# Side-chain swaps in a minibinder for an MmcQ/YjbR family protein

The target was an MmcQ/YjbR family DNA-binding protein from Hyphomicrobiales: MDRAAFDALCDSLPATFMVVQWGDAHVWKVGDQTAKGKNKVFAMSTFWLGKDGGPDDPKNGQHGIVLKVAPMSFELLTQEAGIAQAPYMAKGQWIRVVEDNPLSDEDLSAYIREAHRIMAGGLTKKLQAELGLTDWVAGTA

The starting binder was a 65-residue miniprotein: MSEEDRATLRRIYRELAGMPDPGLARREAVRARALLRRTGRSDPEVEALFDELERVIDARIAAAQ

Predicted complex (target, then binder):
């Protein structure tokens, strides 16, 4: 999945917005963009290689999609070539998926939608209701 | 199988059976079973657990349609 397809998918999800950070990372968030502490990162598009770390790594240039996953998904997916724990995201279950990976675009899209659901669930129930996310987070939408 | 292995299998079952997207849960169940097979950690009890897990997930998929 290239950046254009990734951005289109993230933009299609409810209550999302993007900021450019860390040079050229497309950082996608769910929540209220106008208020500190009322939004959460769920996925990003980066050109960092995971092993040598961040934007200053001389091996940068390979596209990767970083996303939140459930704990079981983290344990399974990090066993696959082209999928590893995301650099600089040591807390929680964040993975980086490079272009040469075993996931179909359909499966990766399903994981991105799940990342959005997980992080939307981290918003207060009041905010979820205000943004129309309640049924989505509950898994009934 | 050891008690540690059994606890791990119960956790796998619980997390995949309760996953909000049952289509994704189904694909992860296939991946998890394949991992256990290729690492030599599958036996008839493991296979039976994944057979039941897939039945539970498939029932959720059918109910969502």
């Amino acid at each position: 999945m290239d950046r254009a397809a990734f951005d289109a998918l993230c933009d299609s999800l409810p209550a999302t917005f993007m900021v450019v950070q860390w040079g050229d990372a497309h950082v996608w968030k769910v929540g209220d963009q106008t208020a500190k502490g009322k939004n959460k990162v769920f996925a990003m598009s980066t050109f960092w290689l995971g092993k040598d770390g961040g934007p200053d790594d001389p091996k940068n240039g390979q596209h990767g999609i970083v996303l939140k996953v459930a704990p079981m998904s983290f344990e399974l997916l990090t066993q696959e070539a082209g999928i590893a724990q995301a650099p600089y995201m040591a807390k929680g279950q964040w993975i980086r998926v490079v272009e040469d990976n075993p996931l179909s675009d359909e499966d990766l899209s399903a994981y991105i939608r799940e990342a959005h659901r997980i992080m939307a669930g981290g918003l207060t129930k009041k905010l979820q209701a205000e943004l129309g996310l309640t049924d989505w987070v509950a898994g009934t939408a | 199988m050891s008690e540690e292995d059994r606890a791990t299998l119960r956790r796998i079952y619980r997390e995949l059976a309760g996953m909000p997207d049952p289509g994704l849960a189904r694909r992860e169940a296939v991946r998890a079973r394949a991992l256990l097979r290729r690492t030599g950690r599958s036996d008839p009890e493991v296979e039976a657990l994944f057979d039941e897990l897939e039945r539970v997930i498939d029932a959720r998929i059918a109910a969502a349609q």

The site was largely helical. At the start, the binder's helix 1 rested I12 and E15 on target M72, and P20, in the following loop, touched target R117. Binder helix 2 ran across target S73, L76, E80, D107, A110 and Y111.

All structures and binding changes here are a model's predictions for each variant, not measurements. Each design was made from, and compared with, the best one so far, called the parent sequence.

## Helix 2 and its neighbors

The E28D variant was assessed, and the predicted verdict was beneficial. Binder E28, in helix 2, had hydrogen-bonded to target S73 and Y111. Aspartate, one carbon shorter, kept both bonds and still lay against S73 and L76. Binder R27 gained contact with target A110, and R31 with L77, suggesting that the shorter acid let the helix settle closer. This apparently outweighed binder P20 leaving target R117 and binder D21 approaching the like-charged target E114. E28D entered the parent sequence.

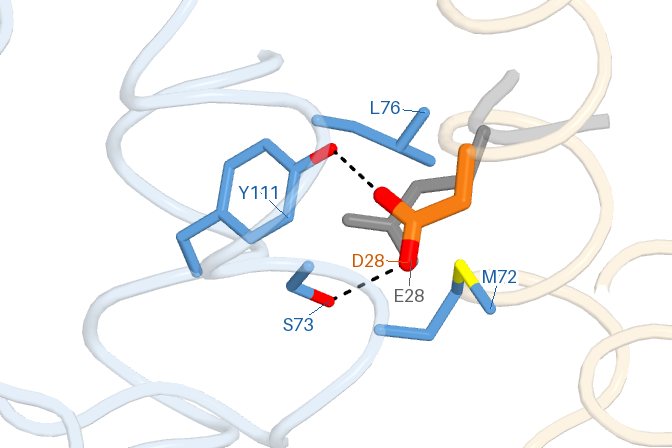
E28D beside target M72, S73, L76 and Y111, with the old side chain in gray, the new one in orange and target residues in blue. These views use one predicted model apiece and draw its polar contacts as dashes; some don't hold up in repeat predictions, and the text doesn't count them.

With R11Y, I12F, A32G and L35F in place, the binder was predicted to bind far worse. The model could not place it reliably. In the parent sequence, binder R11 formed a salt bridge with target E75, while I12, A32 and L35 touched target M72, L76 and Q79, respectively. Lost charge, added bulk or a helix-loosening glycine could each have contributed.

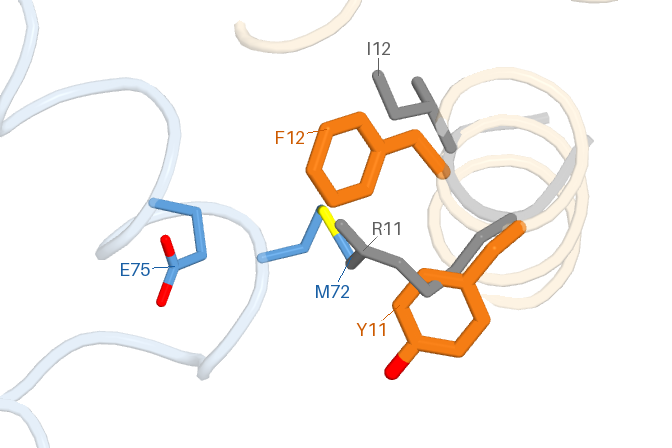
R11Y and I12F with target M72 and E75.

With R27Q, the binder appeared to bind less tightly in the prediction. Binder R27 had reached from helix 2 to form salt bridges with target E106 and D107, also touching A110. Glutamine kept only a contact with D107. A shorter, neutral amide cannot pair charges with two acids, which probably explains the loss. The arginine stayed.

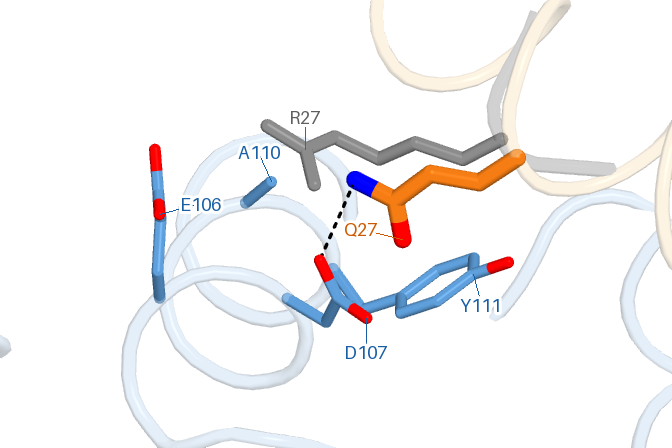
R27Q with target E106, D107, A110 and Y111.

The predicted effect of R11E, L24F, R27A and R38K on binding was severely detrimental. No dependable arrangement of the complex emerged. The swaps put an acid where binder R11 had faced target E75, removed R27's salt bridges, and enlarged L24, which lay on target A110, Y111 and E114. Lysine kept the charge of binder R38, which had bonded to target E80 and the Q79 backbone. No single swap could be blamed.

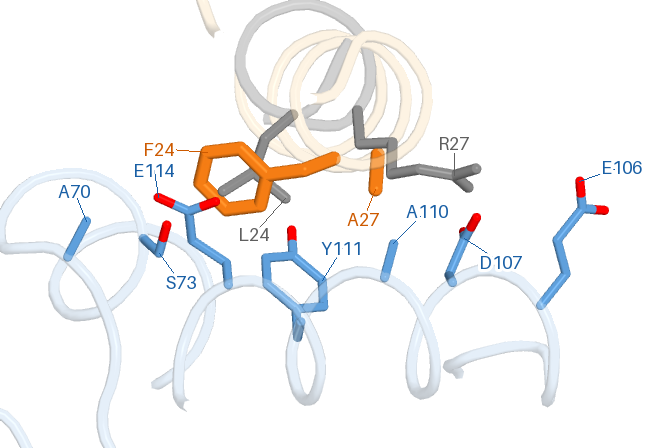
L24F and R27A with target residues including E106, D107, A110, Y111 and E114.

## Helix 1 and the surface around target M72

For L16S, the model expected binding to fall. Binder L16, in helix 1, had packed against target M72, whereas serine only grazed it. Farther away, binder R31 stopped packing on target E80, and R38 lost its hydrogen bond to the Q79 backbone. Methionine offers a greasy surface, and a small polar side chain presumably covered too little of it. The swap was dropped.

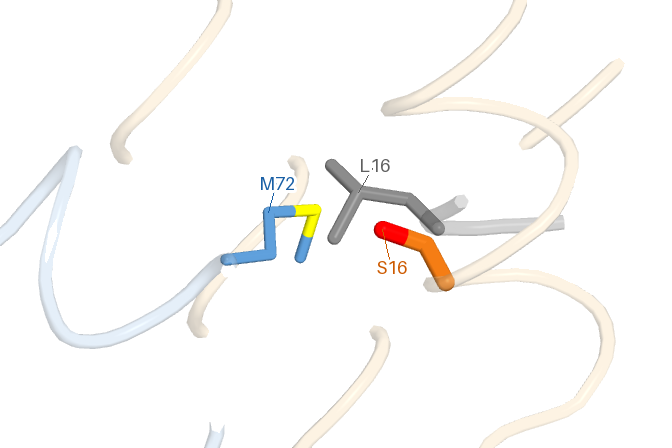
L16S beside target M72.

The design combining R11D, E15F, L24F and R27Y was assessed, and the predicted verdict was strongly detrimental. Its position on the target was uncertain. It lost the binder arginines that had paired with target E75, E106 and D107, and put rings at position 15, beside target M72, and position 24, beside Y111. Lost charge pairing and crowding were both plausible causes.

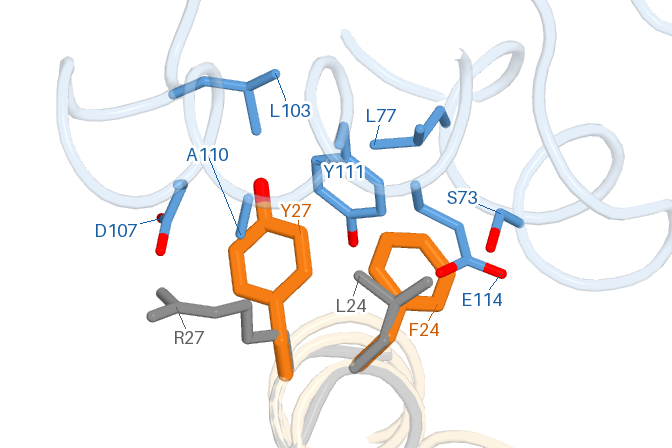
L24F and R27Y, overlaid on the parent sequence's pose, with target residues including D107, A110, Y111 and E114.

With L16R in place, the binder was expected to bind far worse. The model found no convincing way to dock it, so there were no new contacts to read. Arginine is long enough to reach target M72, but it probably brought a charge into a spot suited to leucine's hydrocarbon.

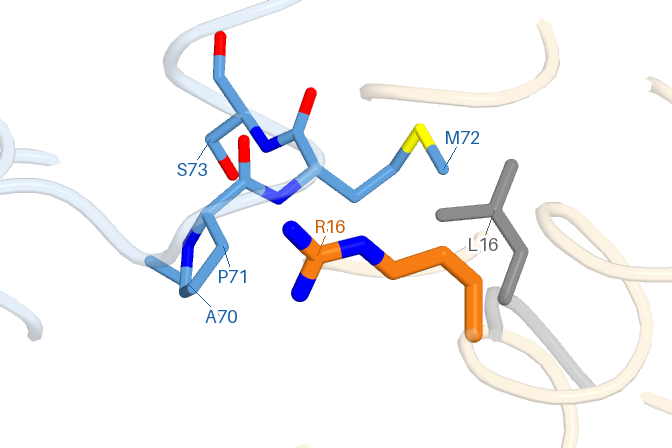
L16R, overlaid on the parent sequence's pose, with target A70, P71, M72 and S73.

With D28H, the binder appeared to bind much less tightly in the model. Its placement again became unreliable. Binder D28 had offered a compact carboxylate to the hydroxyls of target S73 and Y111. Histidine can form hydrogen bonds too, but its bulkier, mostly neutral ring probably could not satisfy both partners as either acid had.

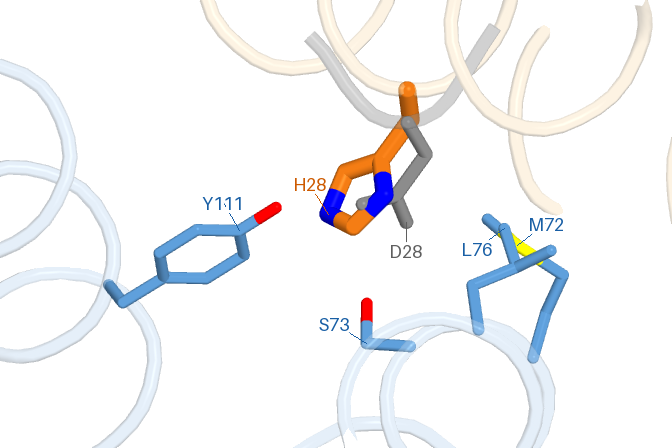
D28H with target M72, S73, L76 and Y111.

The computed effect of R11A on binding was strongly detrimental. Binder R11's salt bridge to target E75 disappeared, and alanine made no lasting contact. Binder R31's packing on target E80 and R38's bond to the Q79 backbone went too. As a lone swap, this suggested that the charge pair helped anchor helix 1, and it offered one possible reason for the earlier losses in designs that replaced R11.

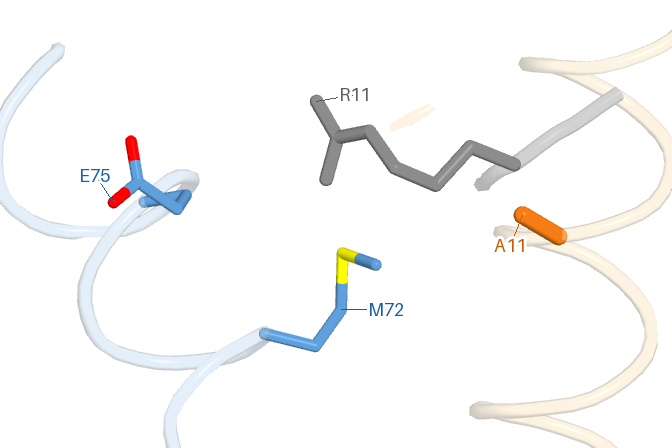
R11A with target M72 and E75.

## The loop and the length of helix 2

For P20V, the model expected binding to rise. Binder P20, in the loop between helices 1 and 2, no longer touched the target steadily, but valine packed against target R117. An arginine's hydrocarbon stem can support a small hydrophobic group, and removing proline may also have let the loop adjust. The gain came despite binder R38 losing its bond to the target Q79 backbone. P20V joined E28D in the parent sequence.

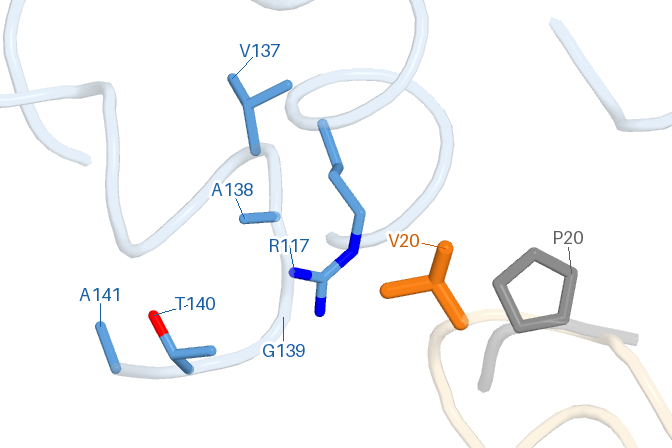
P20V with target R117 and the stretch from V137 to A141.

The variant carrying I12W, D28Y, R31Y and L35K was assessed, and the predicted verdict was heavily detrimental. The binder shifted on the target. Binder W12 touched target M72 and E75, K35 hydrogen-bonded to Q79, and E15 found the backbone of M72 and S73. However, binder Y28 lacked aspartate's bonds to target S73 and Y111, Y31 reduced the E80 salt bridge to a hydrogen bond, and R11 parted from E75. The new contacts apparently could not replace the old ones.

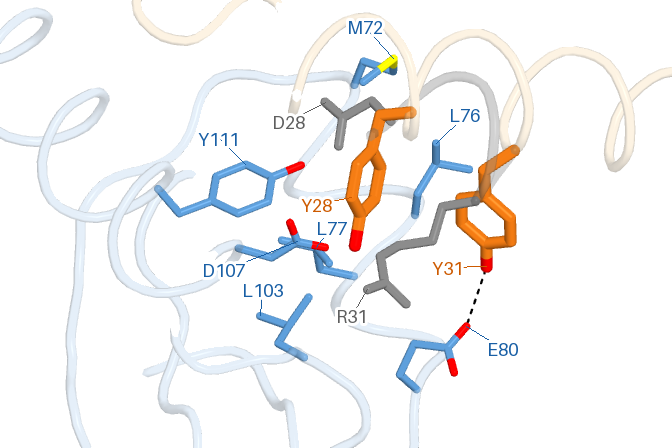
D28Y and R31Y with target residues including L76, L77, E80 and Y111.

With E15Y, A32Y, L35F and R38H in place, the binder was predicted to bind far worse. The model settled on no trustworthy complex. Rings replaced the binder residues that had touched target M72, L76 and Q79, and histidine replaced an arginine paired with target E80. Crowding seemed possible, particularly where the small A32 had met target L76, but no swap was isolated.

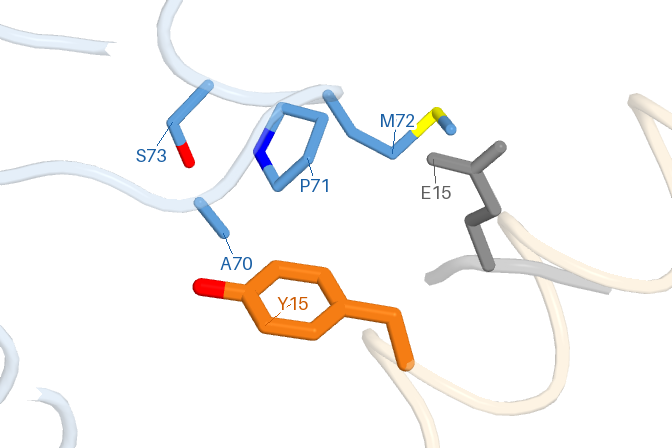
E15Y with target A70, P71, M72 and S73.

With A34R, the binder appeared to bind about as tightly in the prediction. Binder A34, in helix 2, had made no regular contact, and arginine added a salt bridge to target E80. That acid was already paired with binder R31 and R38, so another partner may have had little to offer. The parent sequence kept alanine.

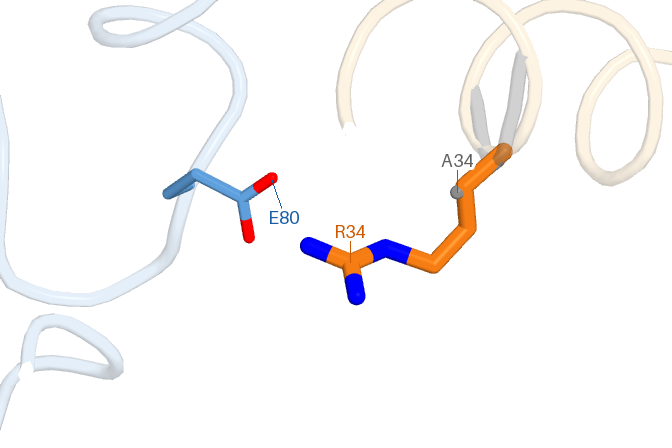
A34R beside target E80.

The predicted effect of E15D, D21E, L24Y and D28S on binding was sharply detrimental. The binding geometry was left unresolved. Serine removed the carboxylate that had bonded to target S73 and Y111, while tyrosine enlarged binder position 24. The other swaps shortened the acid beside target M72 and lengthened the one near target E114. Their separate effects were unknown.

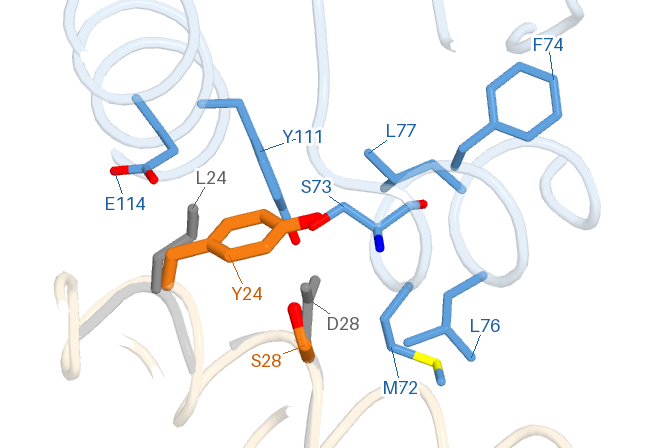
L24Y and D28S, overlaid on the parent sequence's pose, with target residues including S73, L76, Y111 and E114.

For V20P, D28E, A29V and V46F, the model expected binding to fall steeply. Binder P20 still touched target R117, and E28 still bonded to S73 and Y111, but R27 lost target A110 and R31 lost its salt bridge to E80. Undoing both accepted swaps was a plausible cause. Binder positions 29 and 46 had no steady target contact before or after, though their larger side chains might have disturbed the fold.

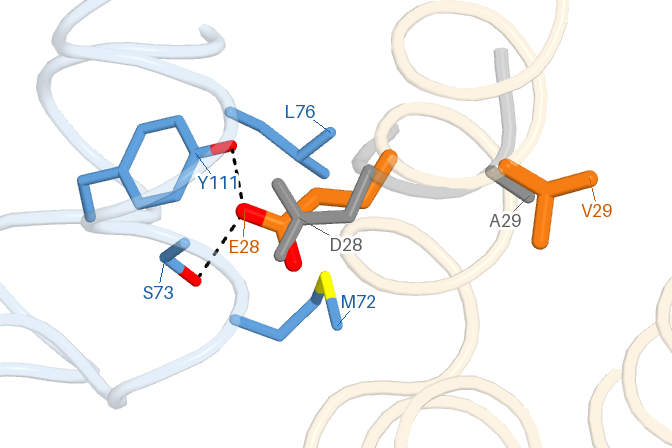
D28E and A29V with target M72, S73, L76 and Y111.

## The flanks at target M72 and Q79

The design with E15V, T39D, P44A and V46S was assessed, and the predicted verdict was beneficial. Binder V15 packed on target M72 as glutamate had, but with a nonpolar side chain that arguably suited methionine better. Binder D39 only brushed target Q79, and positions 44 and 46, in helix 3, stayed off the interface. Binder L35 gained contact with target L76, and R38 recovered its bond to the Q79 backbone. None of the four swaps could be credited alone, and all entered the parent sequence.

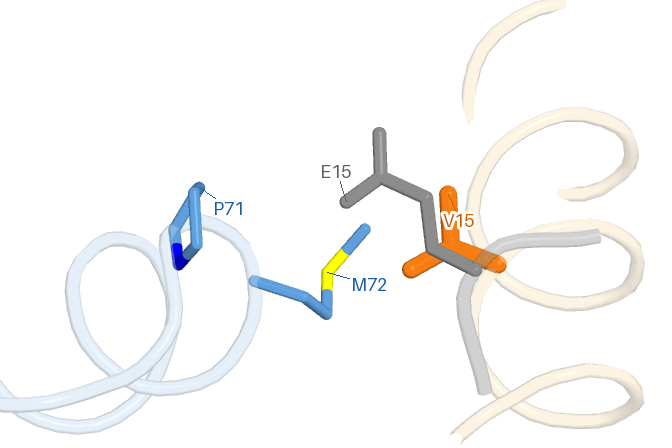
E15V with target P71 and M72.

With L16A in place, the binder was expected to bind far worse. Alanine scarcely reached target M72, which binder L16 had packed against. Together with the serine and arginine designs, this suggested a need for both size and hydrophobicity. The contacts did not explain why alanine's drop was larger than serine's.

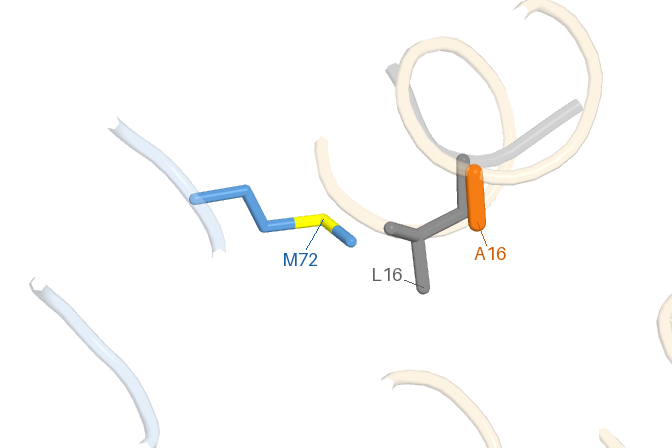
L16A beside target M72.

With L35P, the binder appeared to bind much less tightly in the model. No credible docking remained. Binder L35 had lain against target L76 and Q79. Proline lacks both leucine's reach and the backbone amide hydrogen that a helix needs, so it probably removed this packing and distorted helix 2.

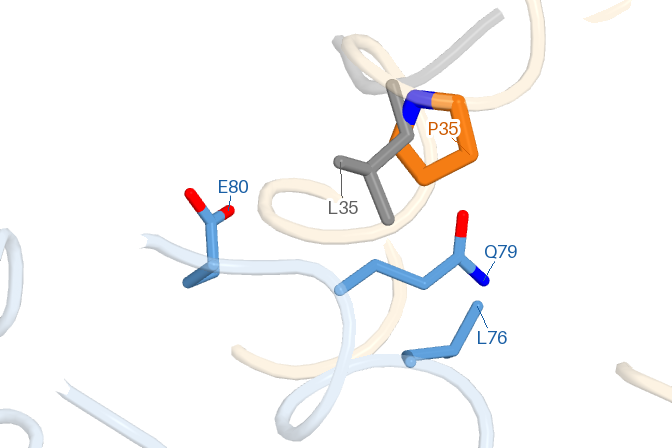
L35P, overlaid on the parent sequence's pose, with target L76, Q79 and E80.

## What this target wants from a binder

The best design carried E15V, P20V, E28D, T39D, P44A and V46S. Its interface was modelled with confidence, and its predicted binding was far better than the starting binder's.

Its sequence was: MSEEDRATLRRIYRVLAGMVDPGLARRDAVRARALLRRDGRSDAESEALFDELERVIDARIAAAQ

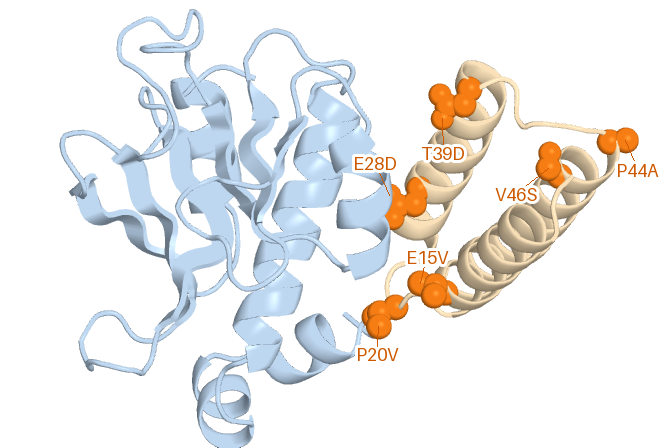
The whole final complex, with the target in pale blue, the binder in pale orange and side chains that differ from the start as orange spheres.

The predictions favored an acid at binder position 28, preferably aspartate, bonded to target S73 and Y111. They also favored arginines at binder position 11, facing target E75, and position 27, facing E106 and D107. Binder R31 paired with target E80 and R38 bonded to the Q79 backbone, although neither was tested alone.

For packing, the predictions favored leucine at binder position 16, joined by I12 and V15 around target M72, and valine at position 20 against target R117. Binder L24 lay on target A110 and Y111, and A32 and L35 on L76. The preferences at 12, 15, 24 and 32 were less certain, because those positions changed only in combinations.

A further arginine beside target E80 brought no predicted gain. The predictions argued against neutralizing binder R11 or R27, shrinking or charging L16, putting histidine at 28 or proline at 35, and adding several aromatic rings to the interface at once.